Nanobody side chains at the surface of phosphoglycolate phosphatase

A tyrosine flanked by asparagine and glycine marks this site on Yersinia pseudotuberculosis phosphoglycolate phosphatase, where a glycine-rich loop lies beside a group of helices. Every structure and binding outcome described here is computed, and none is measured.

Target sequence: MVKFKAIRGVAFDLDGTLVDSAPGLARAIDMALAHQGLPAAGEALVSTWIGNGADVLVERALHWAGREHNAQLVAQTRELFDHYYAKTVEQGSQLFPQVKATLAQLAANGLPIGLITNKPTPFVAPLLTSLGIADYFSVIIGGDDVVVKKPHPAPLYLLLGKLGLHAREMLFVGDSRNDIMAAQAAGCPCIGLTYGYNYGEAIATSHPDCVLAHFADLLPAIGLPSLKDQEV

Starting nanobody: QLQLVESGGGLVQAGGSLRLSCTASGRYVGIGWFRQGPGKEREFVALIDVNRGKTYYADSVKGRFTISRDNAKNTLYLQMNSLKSEDTAVYYCAAIQNDPDSPSSTVYWGKGTRVTVSS

A model of the two together, with the target as the first chain:
């Protein structure tokens, strides 16, 4: 059923929306913990901490490991995390089902595609290249490309300016309340995905314009043919 | 106010099967099982990421154990098949809760249920 009309561009979050990033993040966290003489958390636990950026991820890992939060320890561990993640960002990360095929259909229909992620900018392009999706994105806005990250609308305003679009013409698709709040503050229509990293809360609680369980279902939501009519 | 109550432990012969249950009240981002064998550190067994429904297993139990959840009963299950003597442990239900007002994260533990696998 068509939910969104007059869409002239689509923008996506990365971690939890396009990419299951938990393996690379977990390895980097565990390497940083090991350097500090602390026990590994493992991918299962780390996956429950993702979604608020690297500083919060490090703080949660340190708290689990029995170390109290202080700014110096967080900064030191964050530096270790960044060092190790530069090596692990590509390991084990996978696209969610039908992501690549869906991006290809958006491009085939002449829709510019943007990326807006709180992930630190240096880690974005290597990940996209390793997953074979880098060339779909007209504009990429990483966490270091803005002064203020999602849930603030600033990254969406920057993307709208670069694409030359009115806010109501750009559909934003994400998996967390940070995405939905940023889109609502910018005046962009938004889709919330159920399968990402949303702090143990249902994405519907943030009242996105549409909730989807499968990434490819965004195609019929904007009036394009579903992938079920195509072999993938 | 997370409360976790395990059941289903017992004595079983090697090669046998057992199903553990955990009733869990409250909100959590992950729920699963850890175990502590005699003279060993507590170790991860299996976990469900609640929002994504993704399941994780320790390598030592992959293919033999299945984690599942009945949302209507607020009950987590661990189906344990092809049990080995190495699986002898106290099994703990664990729930992960993230603090909405800080970056802290807490693991809540049940009291445990004993599983003994005899040869």
């Amino acid at each position: 059923m068509v939910k969104f009309k007059a869409i002239r561009g689509v923008a996506f979050d990365l971690d939890g929306t396009l990419v299951d990033s938990a393996p690379g993040l977990a390895r980097a966290i565990d390497m940083a913990l090991a350097h500090q003489g602390l026990p590994a958390a493992g991918e299962a636990l780390v996956s429950t901490w993702i979604g608020n950026g690297a500083d919060v991820l490090v703080e949660r890992a340190l708290h689990w490991a029995g170390r109290e939060h202080n700014a110096q320890l967080v900064a030191q561990t964050r530096e270790l995390f960044d060092h190790y993640y530069a090596k692990t960002v590509e390991q084990g990360s996978q696209l969610f089902p039908q992501v690549k095929a869906t991006l290809a259909q958006l491009a085939a229909n002449g829709l510019p595609i943007g990326l807006i992620t709180n992930k630190p900018t240096p880690f974005v392009a290597p990940l996209l290249t390793s997953l074979g999706i880098a060339d779909y994105f007209s504009v990429i806005i990483g966490g270091d490309d803005v002064v203020v990250k999602k849930p603030h609308p600033a990254p969406l305003y920057l993307l709208l300016g670069k694409l030359g679009l009115h806010a109501r013409e750009m559909l934003f698709v994400g998996d967390s309340r940070n995405d939905i709040m940023a889109a609502q503050a910018a005046g962009c229509p938004c889709i919330g995905l159920t399968y990402g990293y949303n702090y143990g809360e249902a994405i519907a609680t943030s009242h996105p314009d549409c909730v989807l369980a499968h990434f490819a279902d965004l195609l019929p939501a904007i009036g394009l043919p579903s992938l079920k009519d195509q072999e993938v | 106010q997370l409360q976790l109550v395990e059941s289903g432990g017992g004595l079983v012969q090697a090669g046998g099967s057992l199903r553990l249950s955990c009733t869990a009240s409250g909100r959590y981002v992950g729920i699963g099982w850890f175990r502590q064998g005699p003279g060993k550190e507590r170790e991860f067994v299996a976990l469900i990421d609640v929002n994504r429904g993704k399941t994780y297993y320790a390598d030592s139990v992959k293919g033999r154990f299945t984690i599942s959840r009945d949302n209507a009963k607020n009950t987590l299950y661990l189906q344990m098949n092809s049990l080995k003597s190495e699986d002898t442990a106290v099994y703990y239900c664990a729930a992960i809760q993230n603090d909405p007002d800080s970056p802290s994260s807490t693991v809540y533990w049940g009291k445990g249920t004993r599983v003994t696998v005899s040869s």

The starting design is the first incumbent, meaning the best design so far. Each variant is built on the incumbent and judged against it. Replacements are always in the binder, and they carry forward only when their variant takes over.

The first variant is R52F/I96W. Arg52 forms a salt bridge with target Asp20 and lies against Tyr195 and Tyr197, while Ile96 meets target Leu45. Predicted affinity is far lower. No reliable pose emerges, so the lost charge cannot be separated from the added bulk.

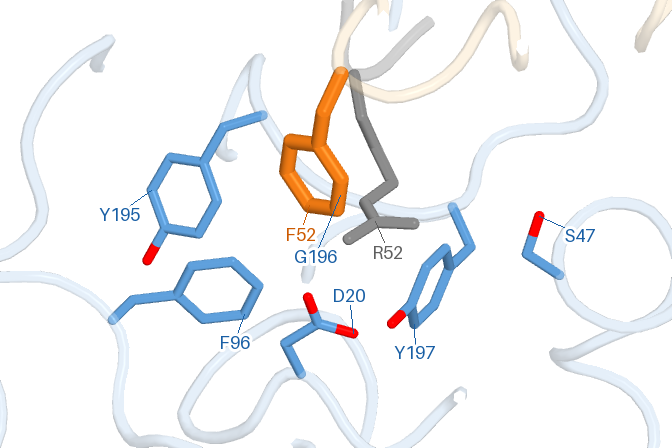
R52F near target Asp20, Tyr195 and Tyr197, with the old side chain gray, the new one orange and target residues blue. These views use one predicted model apiece and draw its polar contacts as dashes; only those that persist from model to model count as bonds in the text.

In Y56F/S105D, Tyr56 starts against target Glu43 and Ala44. Ser105 touches target Arg60 and hydrogen-bonds to Trp49 and, through its backbone, His63. Predicted binding is essentially unchanged, and the incumbent stays. Phe56 keeps both contacts, suggesting a dispensable hydroxyl. Asp105 loses only the His63 bond, while binder Asn51 gains one to the target's Gly200 backbone.

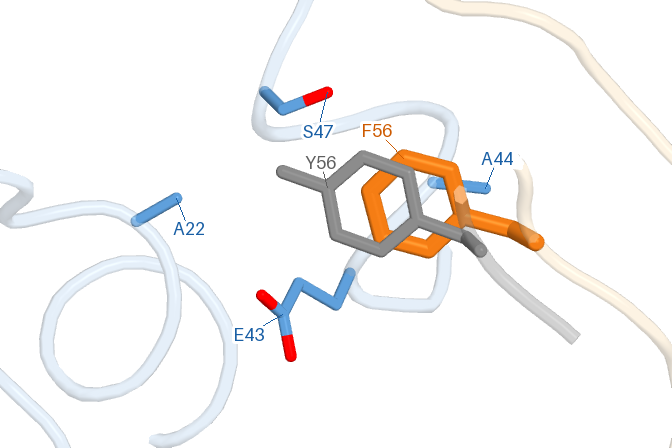
Y56F beside target Glu43 and Ala44.

R52L/S104E replaces the arginine paired with target Asp20 and a serine that grazes target Arg60. The pair is expected to help slightly and is carried forward. Leu52 rests on target Phe96, Gly196 and Tyr197, while Glu104 remains peripheral. Nonpolar packing may make up for the salt bridge, though neither replacement is tested alone.

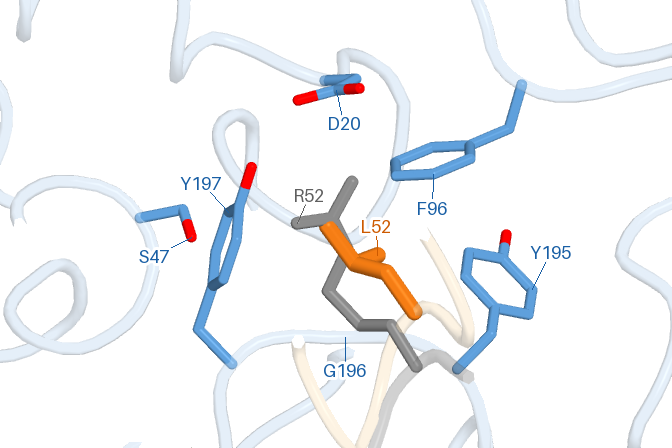
R52L among target Asp20, Phe96, Gly196 and Tyr197.

V29W/D99Y enlarges Val29, which contacts target Thr48 and Tyr199, and Asp99, which hardly reaches target Arg60. This is a much poorer predicted binder, with no dependable placement. Tryptophan may be too large for the space between helix and loop, but Tyr99 could also contribute.

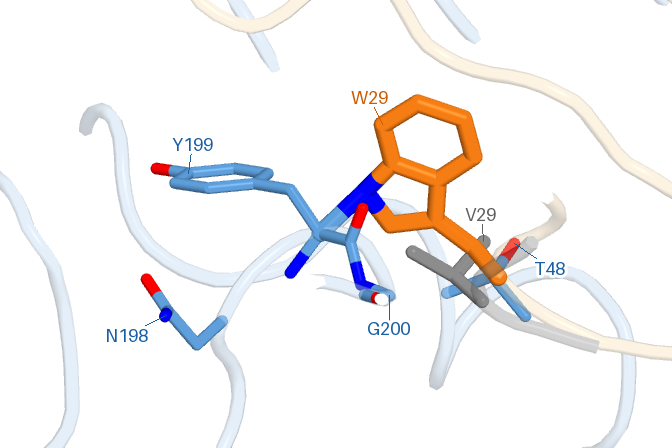
V29W near target Thr48 and Tyr199.

I96H changes only the isoleucine lying against target Leu45. It is predicted to impair binding severely, leaving the pose uncertain. A polar, flat imidazole is probably a poor substitute for an aliphatic side chain beside leucine.

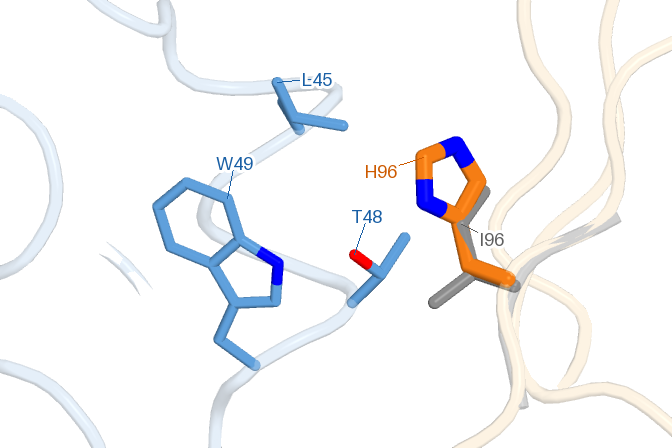
I96H beside target Leu45, Thr48 and Trp49.

K54W/S102Y replaces Lys54, now salt-bridged to target Asp20 and Glu43, and Ser102, whose backbone bonds to target Arg60. The pair is predicted to destabilize the complex greatly, and the new contacts cannot be trusted. Removing a positive charge between acidic residues is a plausible cause, although the tyrosine may share the blame.

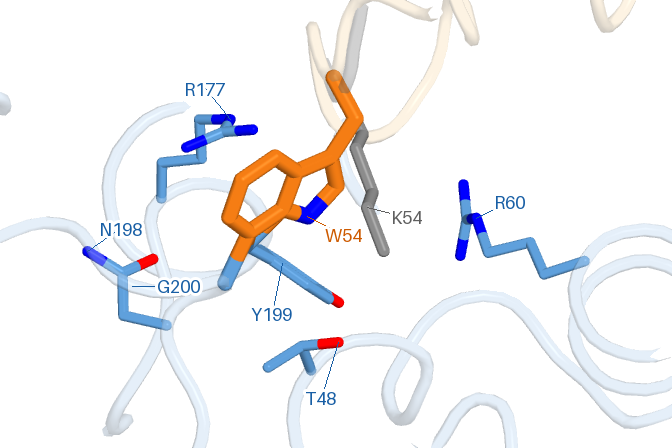
K54W, with the old binder laid onto the new pose, near target Thr48, Arg60, Arg177 and Tyr199.

L52W/I96V alters the leucine on target Phe96, Gly196 and Tyr197 and the isoleucine on target Leu45. Predicted affinity is lower. Trp52 contacts target Asp20, Phe96 and Tyr195, bonding to the Tyr195 backbone, while Val96 meets Thr48 instead of Leu45. The new contacts may not repay the loss of the old ones.

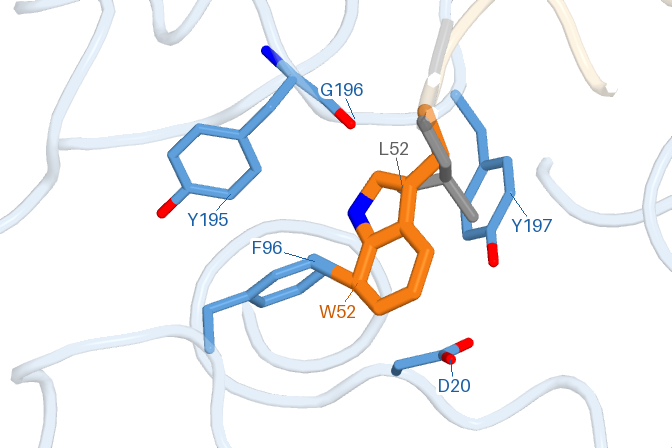
L52W among target Asp20, Phe96 and Tyr195.

L52S puts a small polar residue in place of that same leucine. It is expected to hurt. Ser52 only brushes target Tyr195, and binder Asp49 loses its hydrogen bond to target Ser47. This single replacement suggests that leucine's nonpolar bulk is useful here.

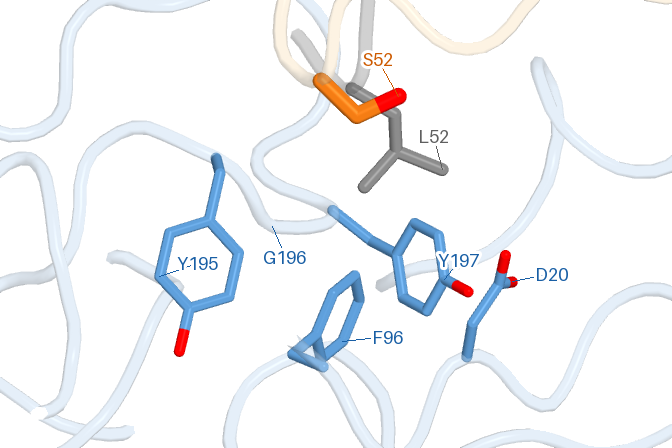
L52S near target Phe96, Tyr195 and Tyr197.

Y28H/E104D changes residues at the fringe, with Tyr28 just reaching target Gly200 and Glu104 just reaching target Arg60. Predicted affinity is far lower, and no convincing pose is found. Such faint original contacts do not explain the loss.

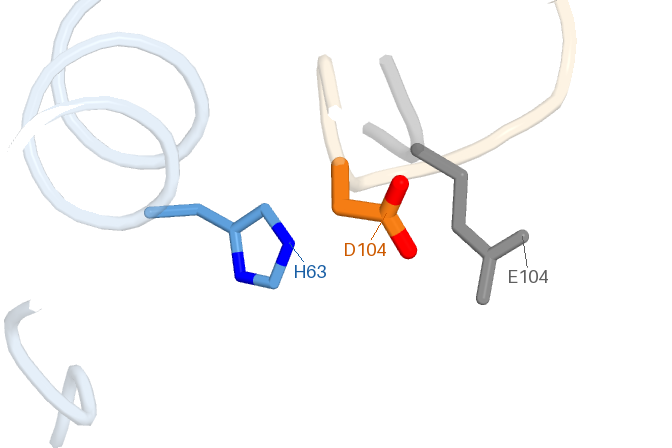
E104D near target His63.

N98Y/E104D repeats the fringe replacement and changes Asn98, which bonds to the target's Thr48 backbone and lies against Arg60. The variant is a much poorer predicted binder. Tyr98 contacts target Arg60 and Tyr199 without the Thr48 bond, and Asp104 bonds to target His69. The ring may fit badly, but Asp104 is common to this loss and the previous one.

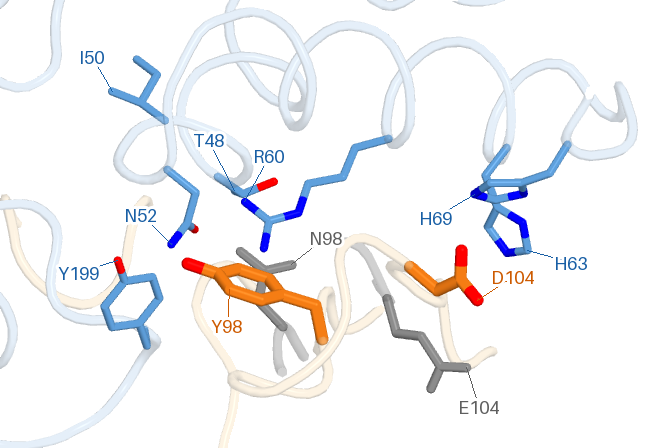
N98Y/E104D with target Thr48, Arg60, His69 and Tyr199.

V29A trims the valine between target Thr48 and Tyr199. It is predicted to improve binding slightly and joins the incumbent. Ala29 keeps the Tyr199 contact, and binder Ile96 now reaches Thr48. The smaller side chain may let the surfaces settle closer together.

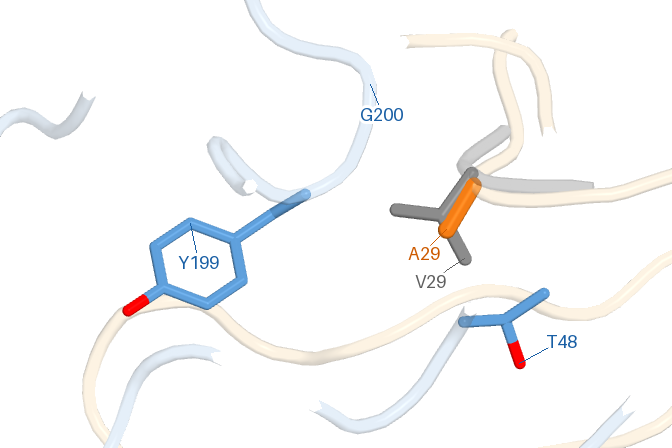
V29A beside target Thr48, Tyr199 and Gly200.

R27F/A29L replaces Arg27, now only skimming target Glu201 and Ala202, and the alanine on target Tyr199. The pair is expected to hurt badly and yields no trustworthy pose. Crowding at binder position 29 would fit the earlier tryptophan result, though Phe27 is not ruled out.

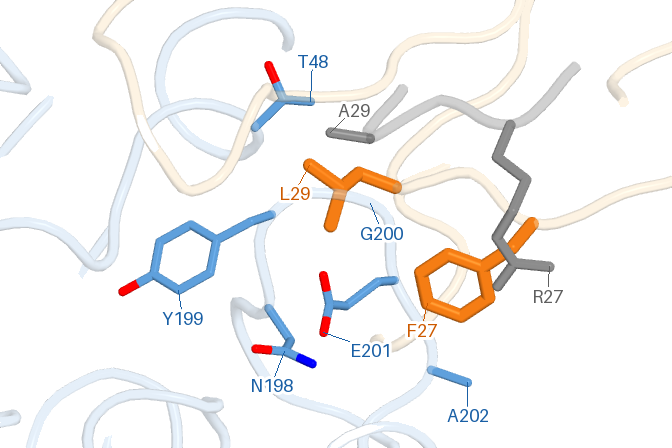
R27F/A29L near target Thr48, Tyr199, Glu201 and Ala202.

In N51D/V107I, Asn51 starts loosely against the target loop from Thr194 to Gly200, and Val107 scarcely meets target Trp64. Predicted affinity is about level, so neither is kept. Asp51 bonds to the backbone of target Asn198, Tyr199 and Gly200, binder Arg27 pairs with target Glu201, and Ile107 grazes target Leu45 and Trp64. The cost of stripping water from a carboxylate may cancel the new bonds.

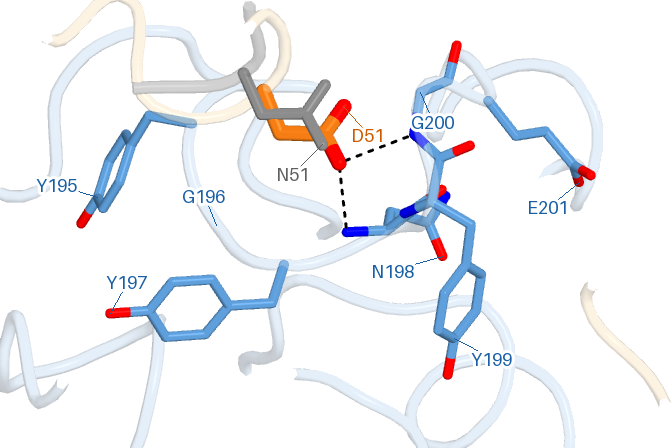
N51D along target Asn198, Tyr199 and Gly200.

A29S/I96A adds a hydroxyl to the residue on target Tyr199 and shortens the one on target Leu45 and Thr48. It is predicted to destabilize the complex severely, with no settled binding geometry. Lost packing at binder position 96 is a likely contributor, though the serine's effect is unresolved.

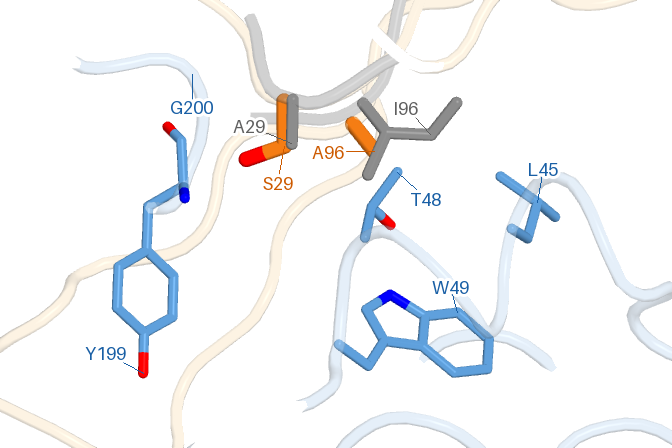
A29S/I96A with target Leu45, Thr48 and Tyr199.

N98T/V107I replaces the asparagine on target Thr48 and Arg60 and the valine at the edge of target Trp64. Predicted affinity is far higher, making this the new incumbent. Thr98 keeps the Thr48 backbone bond and Arg60 contact and adds target Tyr199, while Ile107 sits firmly against target Leu45 and Trp64. Some contacts from binder Leu52 and Pro103 lapse. Because Ile107 brings no net gain alongside Asp51, the benefit probably depends on Thr98 or on the combination.

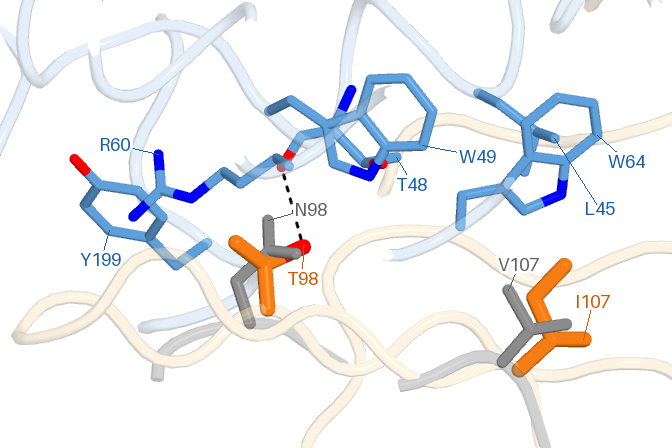
N98T/V107I among target Leu45, Thr48, Arg60, Trp64 and Tyr199.

T98V/T106Y removes the hydroxyl from the threonine bonded to target Thr48 and enlarges Thr106, which has no steady target contact. It is predicted to impair binding. Val98 keeps its neighbors but loses the bond, and Tyr106 finds no partner. Binder Arg27 and Asn51 also lose contacts with the target loop, which may reflect a small shift in pose.

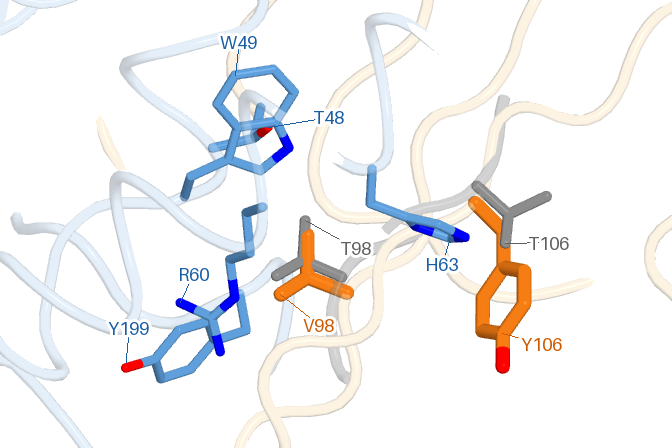
T98V/T106Y near target Thr48, Arg60 and Tyr199.

T98I/E104H changes the same bonded threonine and the glutamate now brushing target His63. This is a slightly poorer predicted binder. Ile98 touches target Thr48 and Tyr199 but gives up the bond and Arg60, while His104 leans on target His63. Binder Ser105 loses its bond to target Trp49 and Ile107 leaves target Leu45, perhaps outweighing that gain.

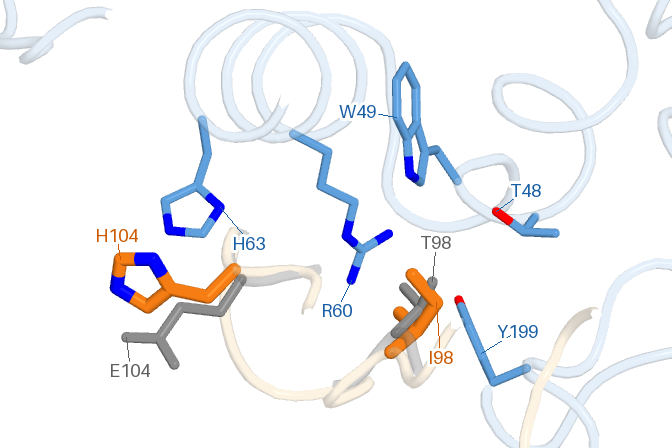
T98I/E104H with target Thr48, His63 and Tyr199.

T98V/S102G revisits the threonine on target Thr48, Arg60 and Tyr199, along with the serine whose backbone bonds to Arg60. Predicted binding is about the same, and the incumbent stands. Val98 touches the same residues without a hydrogen bond, and Gly102 preserves the backbone bond. Unless glycine compensates, the Thr98 hydroxyl seems dispensable, which casts suspicion on Tyr106 in the earlier valine variant.

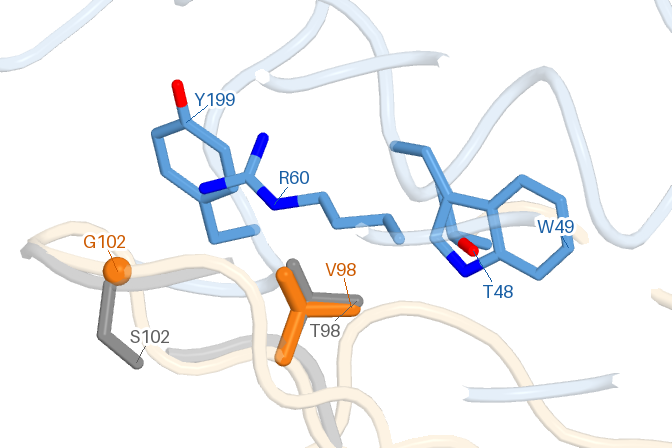
T98V/S102G beside target Thr48, Arg60 and Tyr199.

The best design overall is V29A/R52L/N98T/S104E/V107I, a far better predicted binder than the start, with a confidently modelled interface.

Final sequence: QLQLVESGGGLVQAGGSLRLSCTASGRYAGIGWFRQGPGKEREFVALIDVNLGKTYYADSVKGRFTISRDNAKNTLYLQMNSLKSEDTAVYYCAAIQTDPDSPESTIYWGKGTRVTVSS

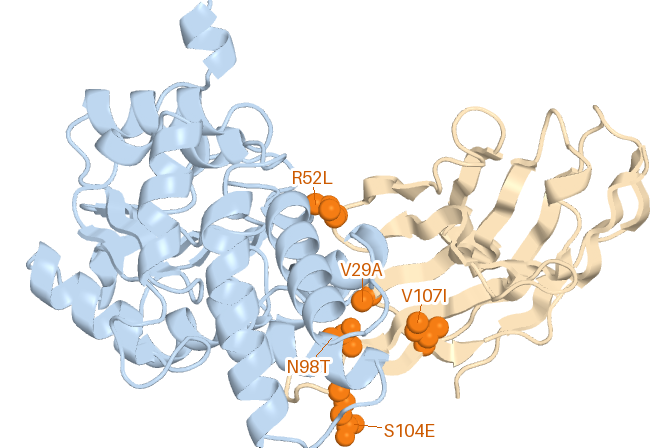
The final complex, with the target pale blue, the binder pale orange and side chains that differ from the start as orange spheres.

Against this target, the predictions favor compact, closely fitted side chains. The helical patch of target Leu45, Thr48 and Trp64 suits isoleucine at binder positions 96 and 107, and every variant that replaces Ile96 fares worse. Beside target Tyr199, they favor alanine at binder position 29 and a small branched residue at 98, with threonine best supported and valine tolerated in one pairing. Binder position 52 suits leucine against target Phe96.

Polar contacts surround this packing in the final model. Binder Lys54 pairs with target Asp20 and Glu43, and binder Asp101 with target Arg177. Binder Asp49, Asn51 and Ser105 bond to target Ser47, the loop backbone and Trp49, respectively, though none of these binder residues is tested alone. The predictions favor keeping that network and avoiding large aromatics at binder positions 29, 52, 54, 96 and 98, as well as aspartate at 104, although these warnings all come from paired replacements. Single replacements argue more directly against histidine at 96 and serine at 52.